Mutating a minibinder against TilS

The target is tRNA lysidine(34) synthetase TilS from a Nitrospinota bacterium.

Target sequence: MKEPASGESAELNVPGCTEIASVALRFNARLMPKKDEEFRSAPASQAFLDFDKTGGGIVVRFARPGDRFVPLGMSGTKKLKSFFIDEKVPREERRSIPILTTREDDIIWVYGKRISQSYRVTPDTKNVLLIEGEPGERLEATRR

Starting binder: QNFYEIDYIDEESAKEYLAWLIENGLEKEAKKFEKAWNEGASEQFLYLLIDKVKAELKRREEQ

The predicted pose of the binder on its target:
Amino acid sequence: MKEPASGESAELNVPGCTEIASVALRFNARLMPKKDEEFRSAPASQAFLDFDKTGGGIVVRFARPGDRFVPLGMSGTKKLKSFFIDEKVPREERRSIPILTTREDDIIWVYGKRISQSYRVTPDTKNVLLIEGEPGERLEATRR
Amino acid sequence: QNFYEIDYIDEESAKEYLAWLIENGLEKEAKKFEKAWNEGASEQFLYLLIDKVKAELKRREEQ
């Protein structure tokens, strides 16, 4: 069976683990009450999000032409292409960076780079969604 | 009162924000932010601290 890379999407298990084998990543999603100190040293592979604002469904896909979001700390919309340029992401790598969205296709996290401003944890957040990316299974190693 | 807005946190904007906090009688908040900044806290945590200040100022405005 063939799976074109440019159309790939999957809904995450929340809570739970989801393998994205095309990029050798596993996403672990957990729900928790808000605790400020757990954020303090969060690595780039972790996102802390306001779960209630997401609507409860999280989709992993890859970049599409015309994608836009409001990066954490900004007040205005930014084209995803411009964001990748500002972050100095090589063009060939952009297609393999997971883009996490709501079911309504609103971007919540550009994996390893930046969450969306509207989905950040705030003092009013009640339920936190922690999504962690970690190395996943690589299938190409089987032929040696 | 107007909230101080920061689009990106770098050394210059962090210093300006700390000065603003002190000028507005928010020394406890400035101390927390400075400690977090100096320790290399995540941007997610730093923006949570900023949002806590915004919430406090909004609470004062409602008096």

All structures and changes in binding here come from prediction, not from measurement.

1. Re: Y8W, E39R and K52E on this binder: the candidate is predicted to bind about like the parent (the best design so far, here the starting one). Position 8 lets go of target M74 and R114, and the charge reversals break salt bridges to target R40 and D36, though E52 still rests on target P123. Those bridges look dispensable. The parent stays.

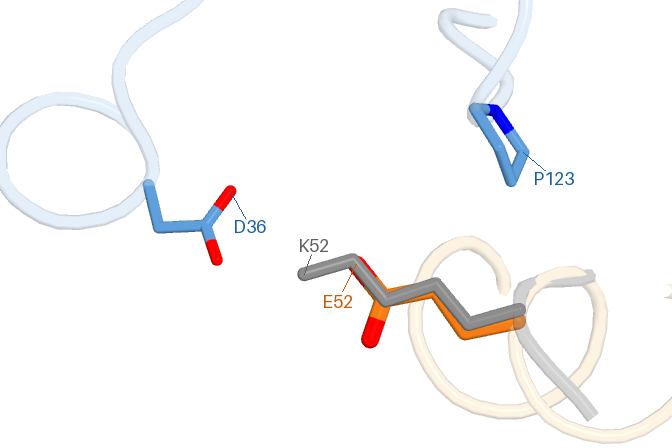
K52E beside target D36 and P123, with the old side chain gray, the new one orange and target residues blue. Dashes in these pictures mark polar contacts in a single prediction; a bond that most other predictions lack is treated as absent in the text.

2. For E39Q, A41Q and S42Q, predicted affinity declines steeply from the parent. No reliable bound structure emerges. In the parent, loop residue S42 hydrogen-bonds to the backbone of target F39 and R40, and glutamine may be too long for so close an approach, although the other mutations could contribute.

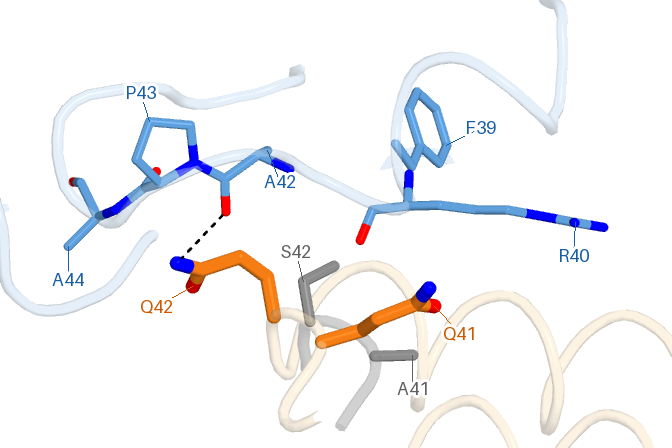
S42Q and A41Q near target F39, R40 and A42.

3. On this prediction, F45Q with L48R would make binding much weaker. Both sit in binder helix 3, where F45 lies against target F39 and R40, and L48 against target V121, T122 and P123. The candidate has no dependable placement, plausibly because polar side chains replace two hydrophobic contacts at once.

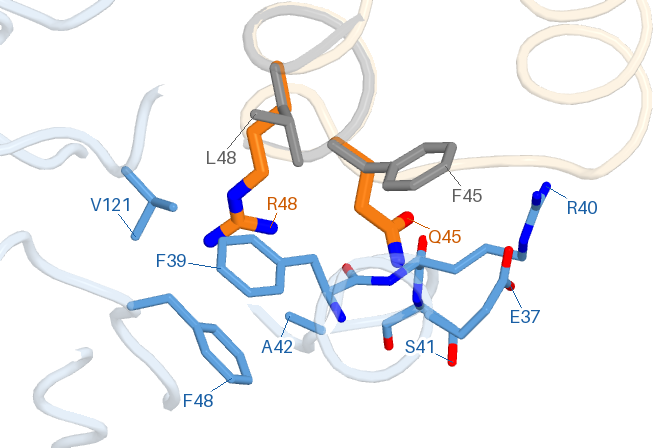
L48R and F45Q overlaid on the parent's pose, with target F39, R40 and V121.

4. With Y8Q, S42W and D51M, the binder is expected to hold the target far more loosely. Its position becomes uncertain. Methionine cannot reproduce the D51 salt bridge to target R120, and tryptophan probably crowds the stretch of target backbone that S42 sits against.

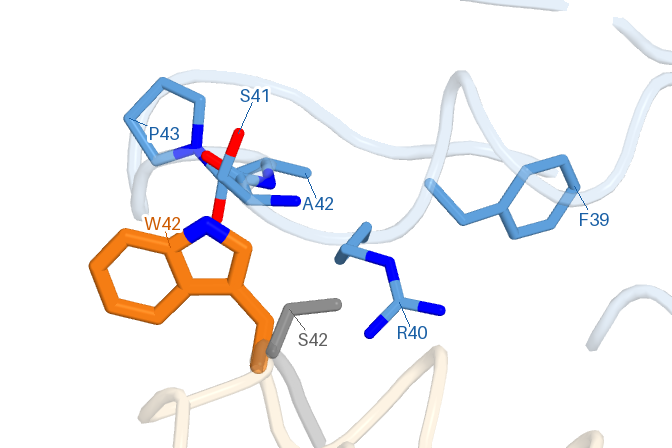
S42W overlaid on the parent's pose, with target F39 through P43.

5. The affinity prediction for Q44N, L48V and D51R is a large drop from the parent. Without a credible complex, I can only reason from the old contacts. Binder Q44 hydrogen-bonds to the backbone of target Q46 and F48, which the shorter asparagine may not reach. Valine also shortens the side chain at 48, while R51 would bring positive charge toward target R120.

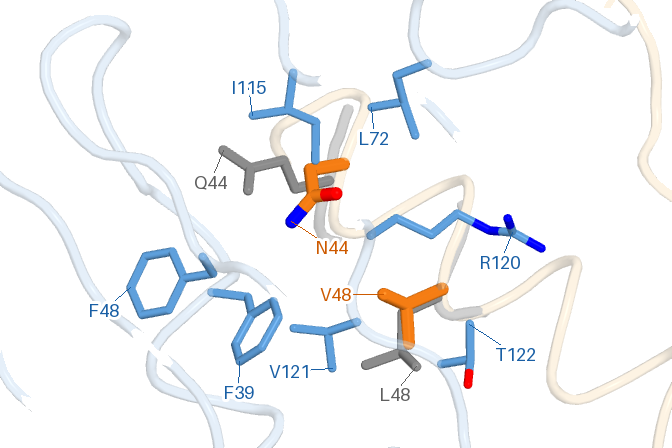
Q44N and L48V overlaid on the parent's pose, with target F48, I115 and V121.

6. As modelled, Y8V, E39R and K52I would make binding essentially no different. Binder V8 and R39 have no lasting target contact, and I52 only grazes target P123, with no bridge to target D36. Again these three positions seem to carry little of the load, and the parent is unchanged.

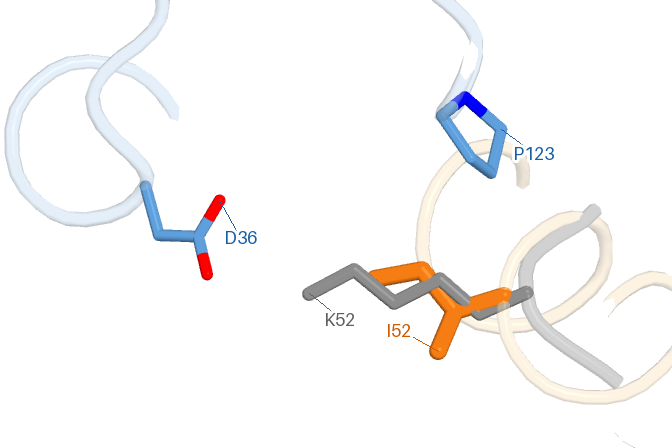
K52I beside target D36 and P123.

7. Re: Y8R, Q44R and F45A: the candidate is predicted to bind far more loosely. It finds no convincing docking position. Arginine may not fit where binder Q44 meets the target backbone and target I115, and alanine removes the ring that lies on target F39 and R40. Either could account for the loss.

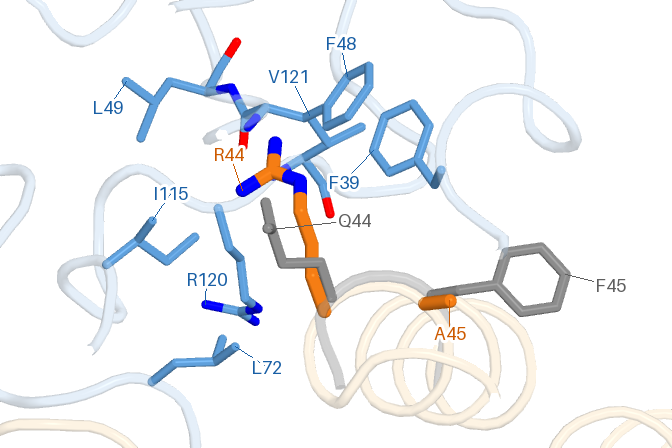
Q44R and F45A overlaid on the parent's pose, with target F39, F48 and I115.

8. For D7H, Q44R and D51N, computed affinity falls far below the parent's. The bound arrangement is unresolved. Binder D7 only brushes target L72, G73 and M74, so I suspect the loss of Q44's hydrogen bonds more, perhaps compounded by removing the charge that pairs with target R120.

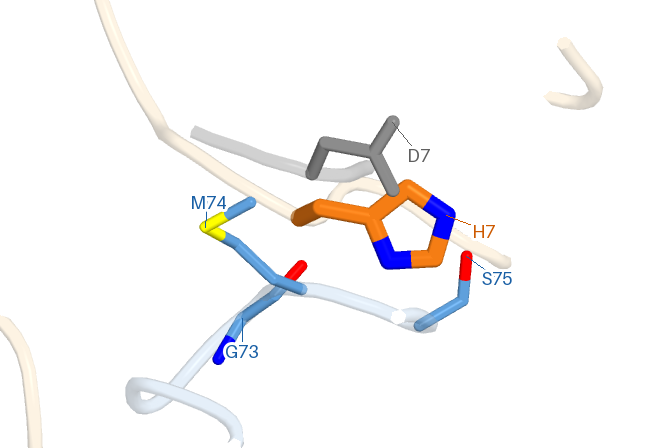
D7H overlaid on the parent's pose, with target G73, M74 and S75.

9. By this calculation, E43S, Y47K and L48M would weaken binding greatly. They alter three helix 3 contacts: the E43 salt bridge to target R114, the Y47 ring on target L72 and G73, and L48 on target V121 through P123. Lysine seems a poor substitute for a flat ring on a nonpolar patch, but with no trustworthy structure the cause stays open.

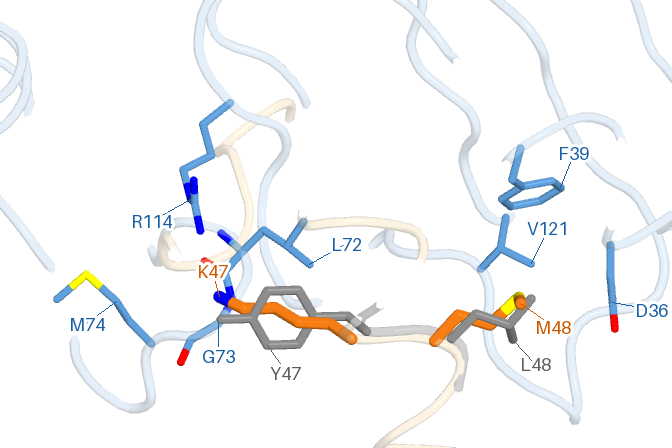
L48M and Y47K overlaid on the parent's pose, with target L72, G73 and V121.

10. With I6V, Y8Q and L48K, the modelled hold on the target is far looser. No clear binding mode appears. Binder I6 hardly reaches target G73 in the parent, and position 8 has tolerated other changes, so the likeliest culprit is a charged lysine replacing the hydrophobic L48.

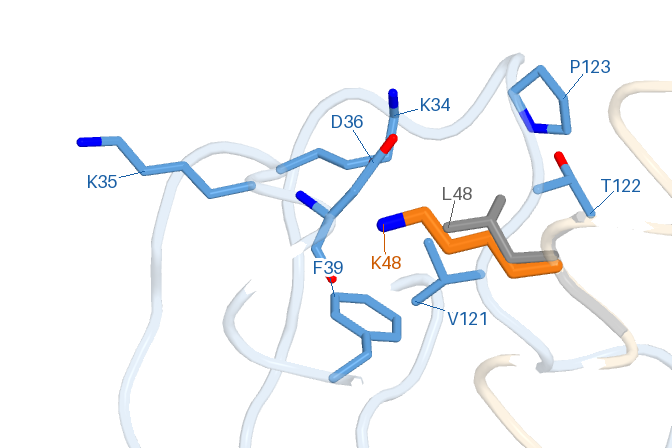
L48K overlaid on the parent's pose, with target D36, V121 and P123.

11. Predicted affinity for D7Y, F45Y and D51G shows no real departure from the parent. Binder Y7 settles against target P71, M74 and R114, and Y45 keeps the old ring's contacts while adding target D36. G51 gives up the bridge to target R120. Gains and losses may cancel, or each may be small. None of these mutations carries forward.

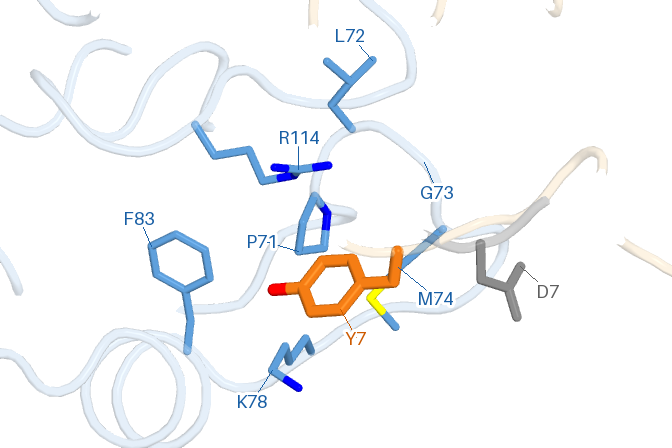
D7Y among target P71, M74 and R114.

12. On this prediction, A41G, E43Q and F45Y would leave binding about the same. Position 41 still just skims target R40, Q43 loses the bridge to target R114, and Y45 again reaches target D36. Apparently position 43 need not be acidic, and either ring serves at 45. The starting binder remains the parent.

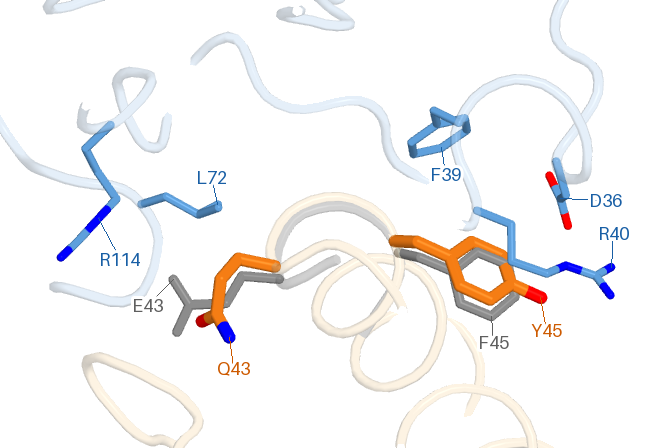
F45Y and E43Q with target D36, F39, R40 and R114.

13. Re: E43R and L48Y: this candidate is predicted to bind more tightly. Binder Y48 retains leucine's contacts with target V121 through P123, extends to target K34, D36 and F39, and hydrogen-bonds to that aspartate. R43 lies against target L72 and R114, despite sharing the latter's charge. The tyrosine's reach and hydroxyl are the more obvious explanation, though neither mutation is tested alone. This becomes the parent.

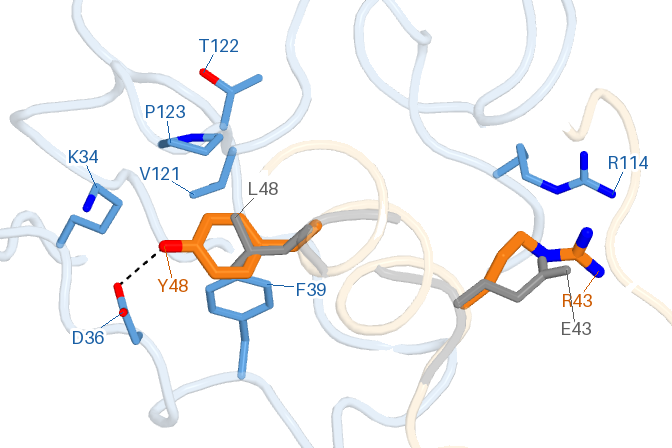
L48Y and E43R with target K34, D36, F39, R114 and P123.

14. For A41I, R43I and F45E, expected affinity declines sharply from the new parent. I43 keeps the contacts with target L72 and R114, but E45 trades the ring's packing for a hydrogen bond to the backbone of target S41. The binder shifts, losing the hydrogen bonds from its S42 and the bridge from its E39 to target R40. This suggests that F45 helps seat the neighboring loop, though the bulkier I41 could also disturb it.

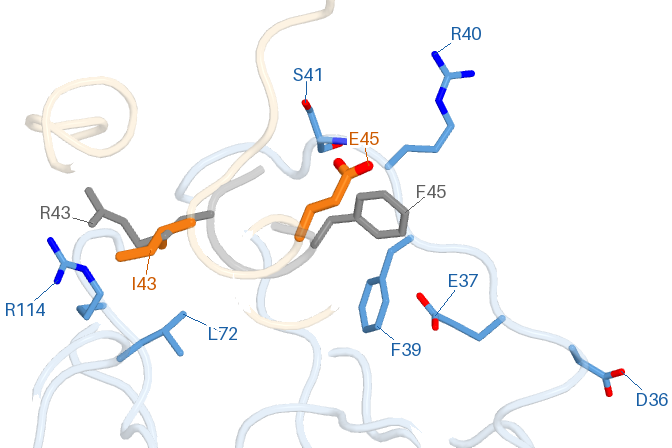
F45E and R43I with target F39, R40, S41, L72 and R114.

15. As computed, D7S, A36V and K52R would make no appreciable difference to binding. R52 preserves the bridge to target D36, V36 leans on target R40, and S7 remains marginal. Binder K32 gains a bridge to target E37 but also nears the positive target R40, and Y48 loses touch with target K34. These changes may offset one another, and the parent stays.

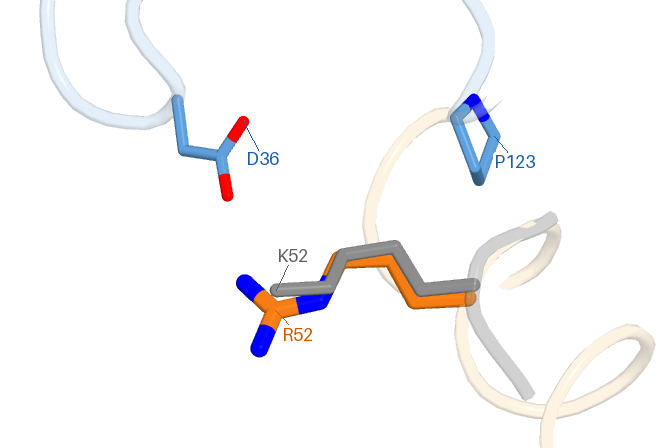
K52R beside target D36 and P123.

16. With R43Q, Q44L and Y47F, the binder is predicted to attach far more loosely. F47 keeps tyrosine's contacts, while Q43 withdraws from target R114. L44 touches target F48 and R120, but its side chain cannot form glutamine's hydrogen bonds, and binder S42 loses its bond to target F39 as well. Hydrophobic contact seems an inadequate replacement at position 44.

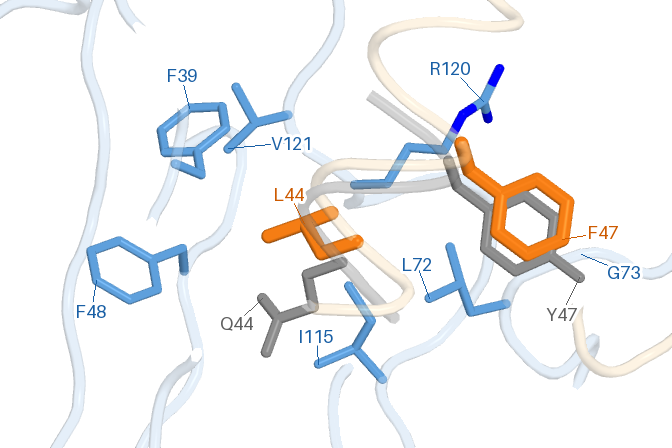
Q44L and Y47F with target F48, L72, G73 and R120.

17. The affinity prediction for D10E, V53A and R60K is a large improvement over the parent. Binder D10 has no stable contact, whereas the longer E10 bridges to target R114, despite the nearby negative target E87. Binder F3 also gains backbone hydrogen bonds with target A44 and S45. Positions 53 and 60 make no persistent contact before or after. The added bonds plausibly supply the gain, but the contacts do not show which mutation brings F3 in. All three carry forward.

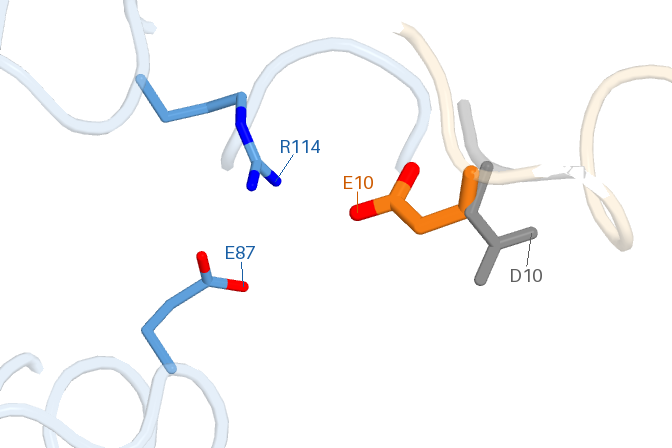
D10E with target E87 and R114, the old binder overlaid on the new pose.

18. On this prediction, F3A, E5R and Y17A would make binding stronger. A3 keeps the backbone bonds to target A44 and S45 and nestles against them, giving up the ring's contact with target Y111 and G112. R5 loses a backbone bond to target A44, and A17 loses a faint contact with target G73. Elsewhere, binder F45 picks up target E37 and binder D51 picks up target T122. These mixed changes do not clearly explain the gain. The mutations are kept.

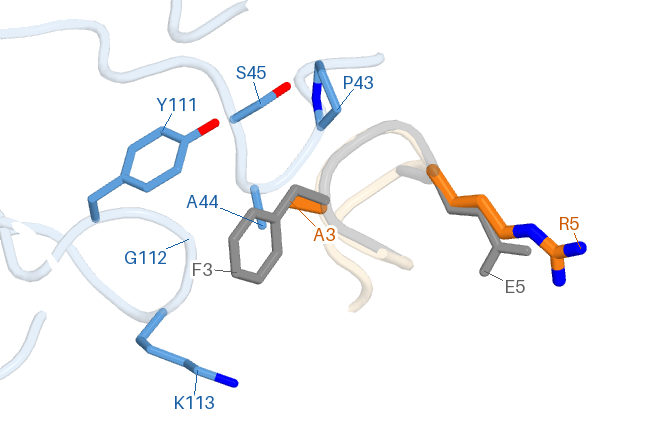
F3A and E5R with target P43, A44, S45, Y111 and G112.

That last candidate is the best overall, with a confidently modelled interface and much stronger predicted binding than the start. It carries F3A, E5R, D10E, Y17A, E43R, L48Y, V53A and R60K.

Final binder: QNAYRIDYIEEESAKEALAWLIENGLEKEAKKFEKAWNEGASRQFLYYLIDKAKAELKRKEEQ

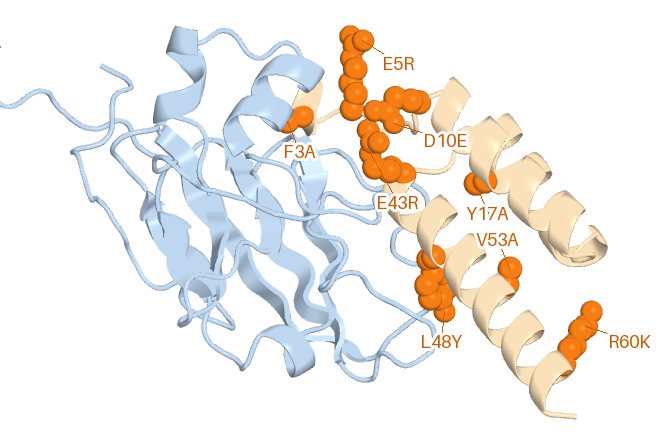
The final complex, with the target pale blue, the binder pale orange and side chains that differ from the start as orange spheres.

So what does this target want? Every candidate combines mutations, so the preferences at single positions are inferences. The predictions favor an interface built on binder helix 3 and the loop before it: a small serine at 42 and a glutamine at 44 to hydrogen-bond with the target backbone, phenylalanine or tyrosine at 45 against target F39 and R40, and probably a ring at 47 over target L72 and G73. At 48 they favor tyrosine, introduced together with R43, which covers target V121 through P123 and also bonds to target D36.

They also favor engaging the binder's N-terminal stretch, with glutamate at 10 facing target R114 and the backbone at 3 and 7 pairing with the target loop from A42 to S45. Alanine is enough at 3. Binder positions 8, 39 and 52 appear permissive, and the original salt bridges from 43 and 51 can be spared in some combinations. The changes to avoid are those that accompany large predicted losses: bulk at 42, replacing Q44, removing the ring at 45 or 47, and a positive charge at 48.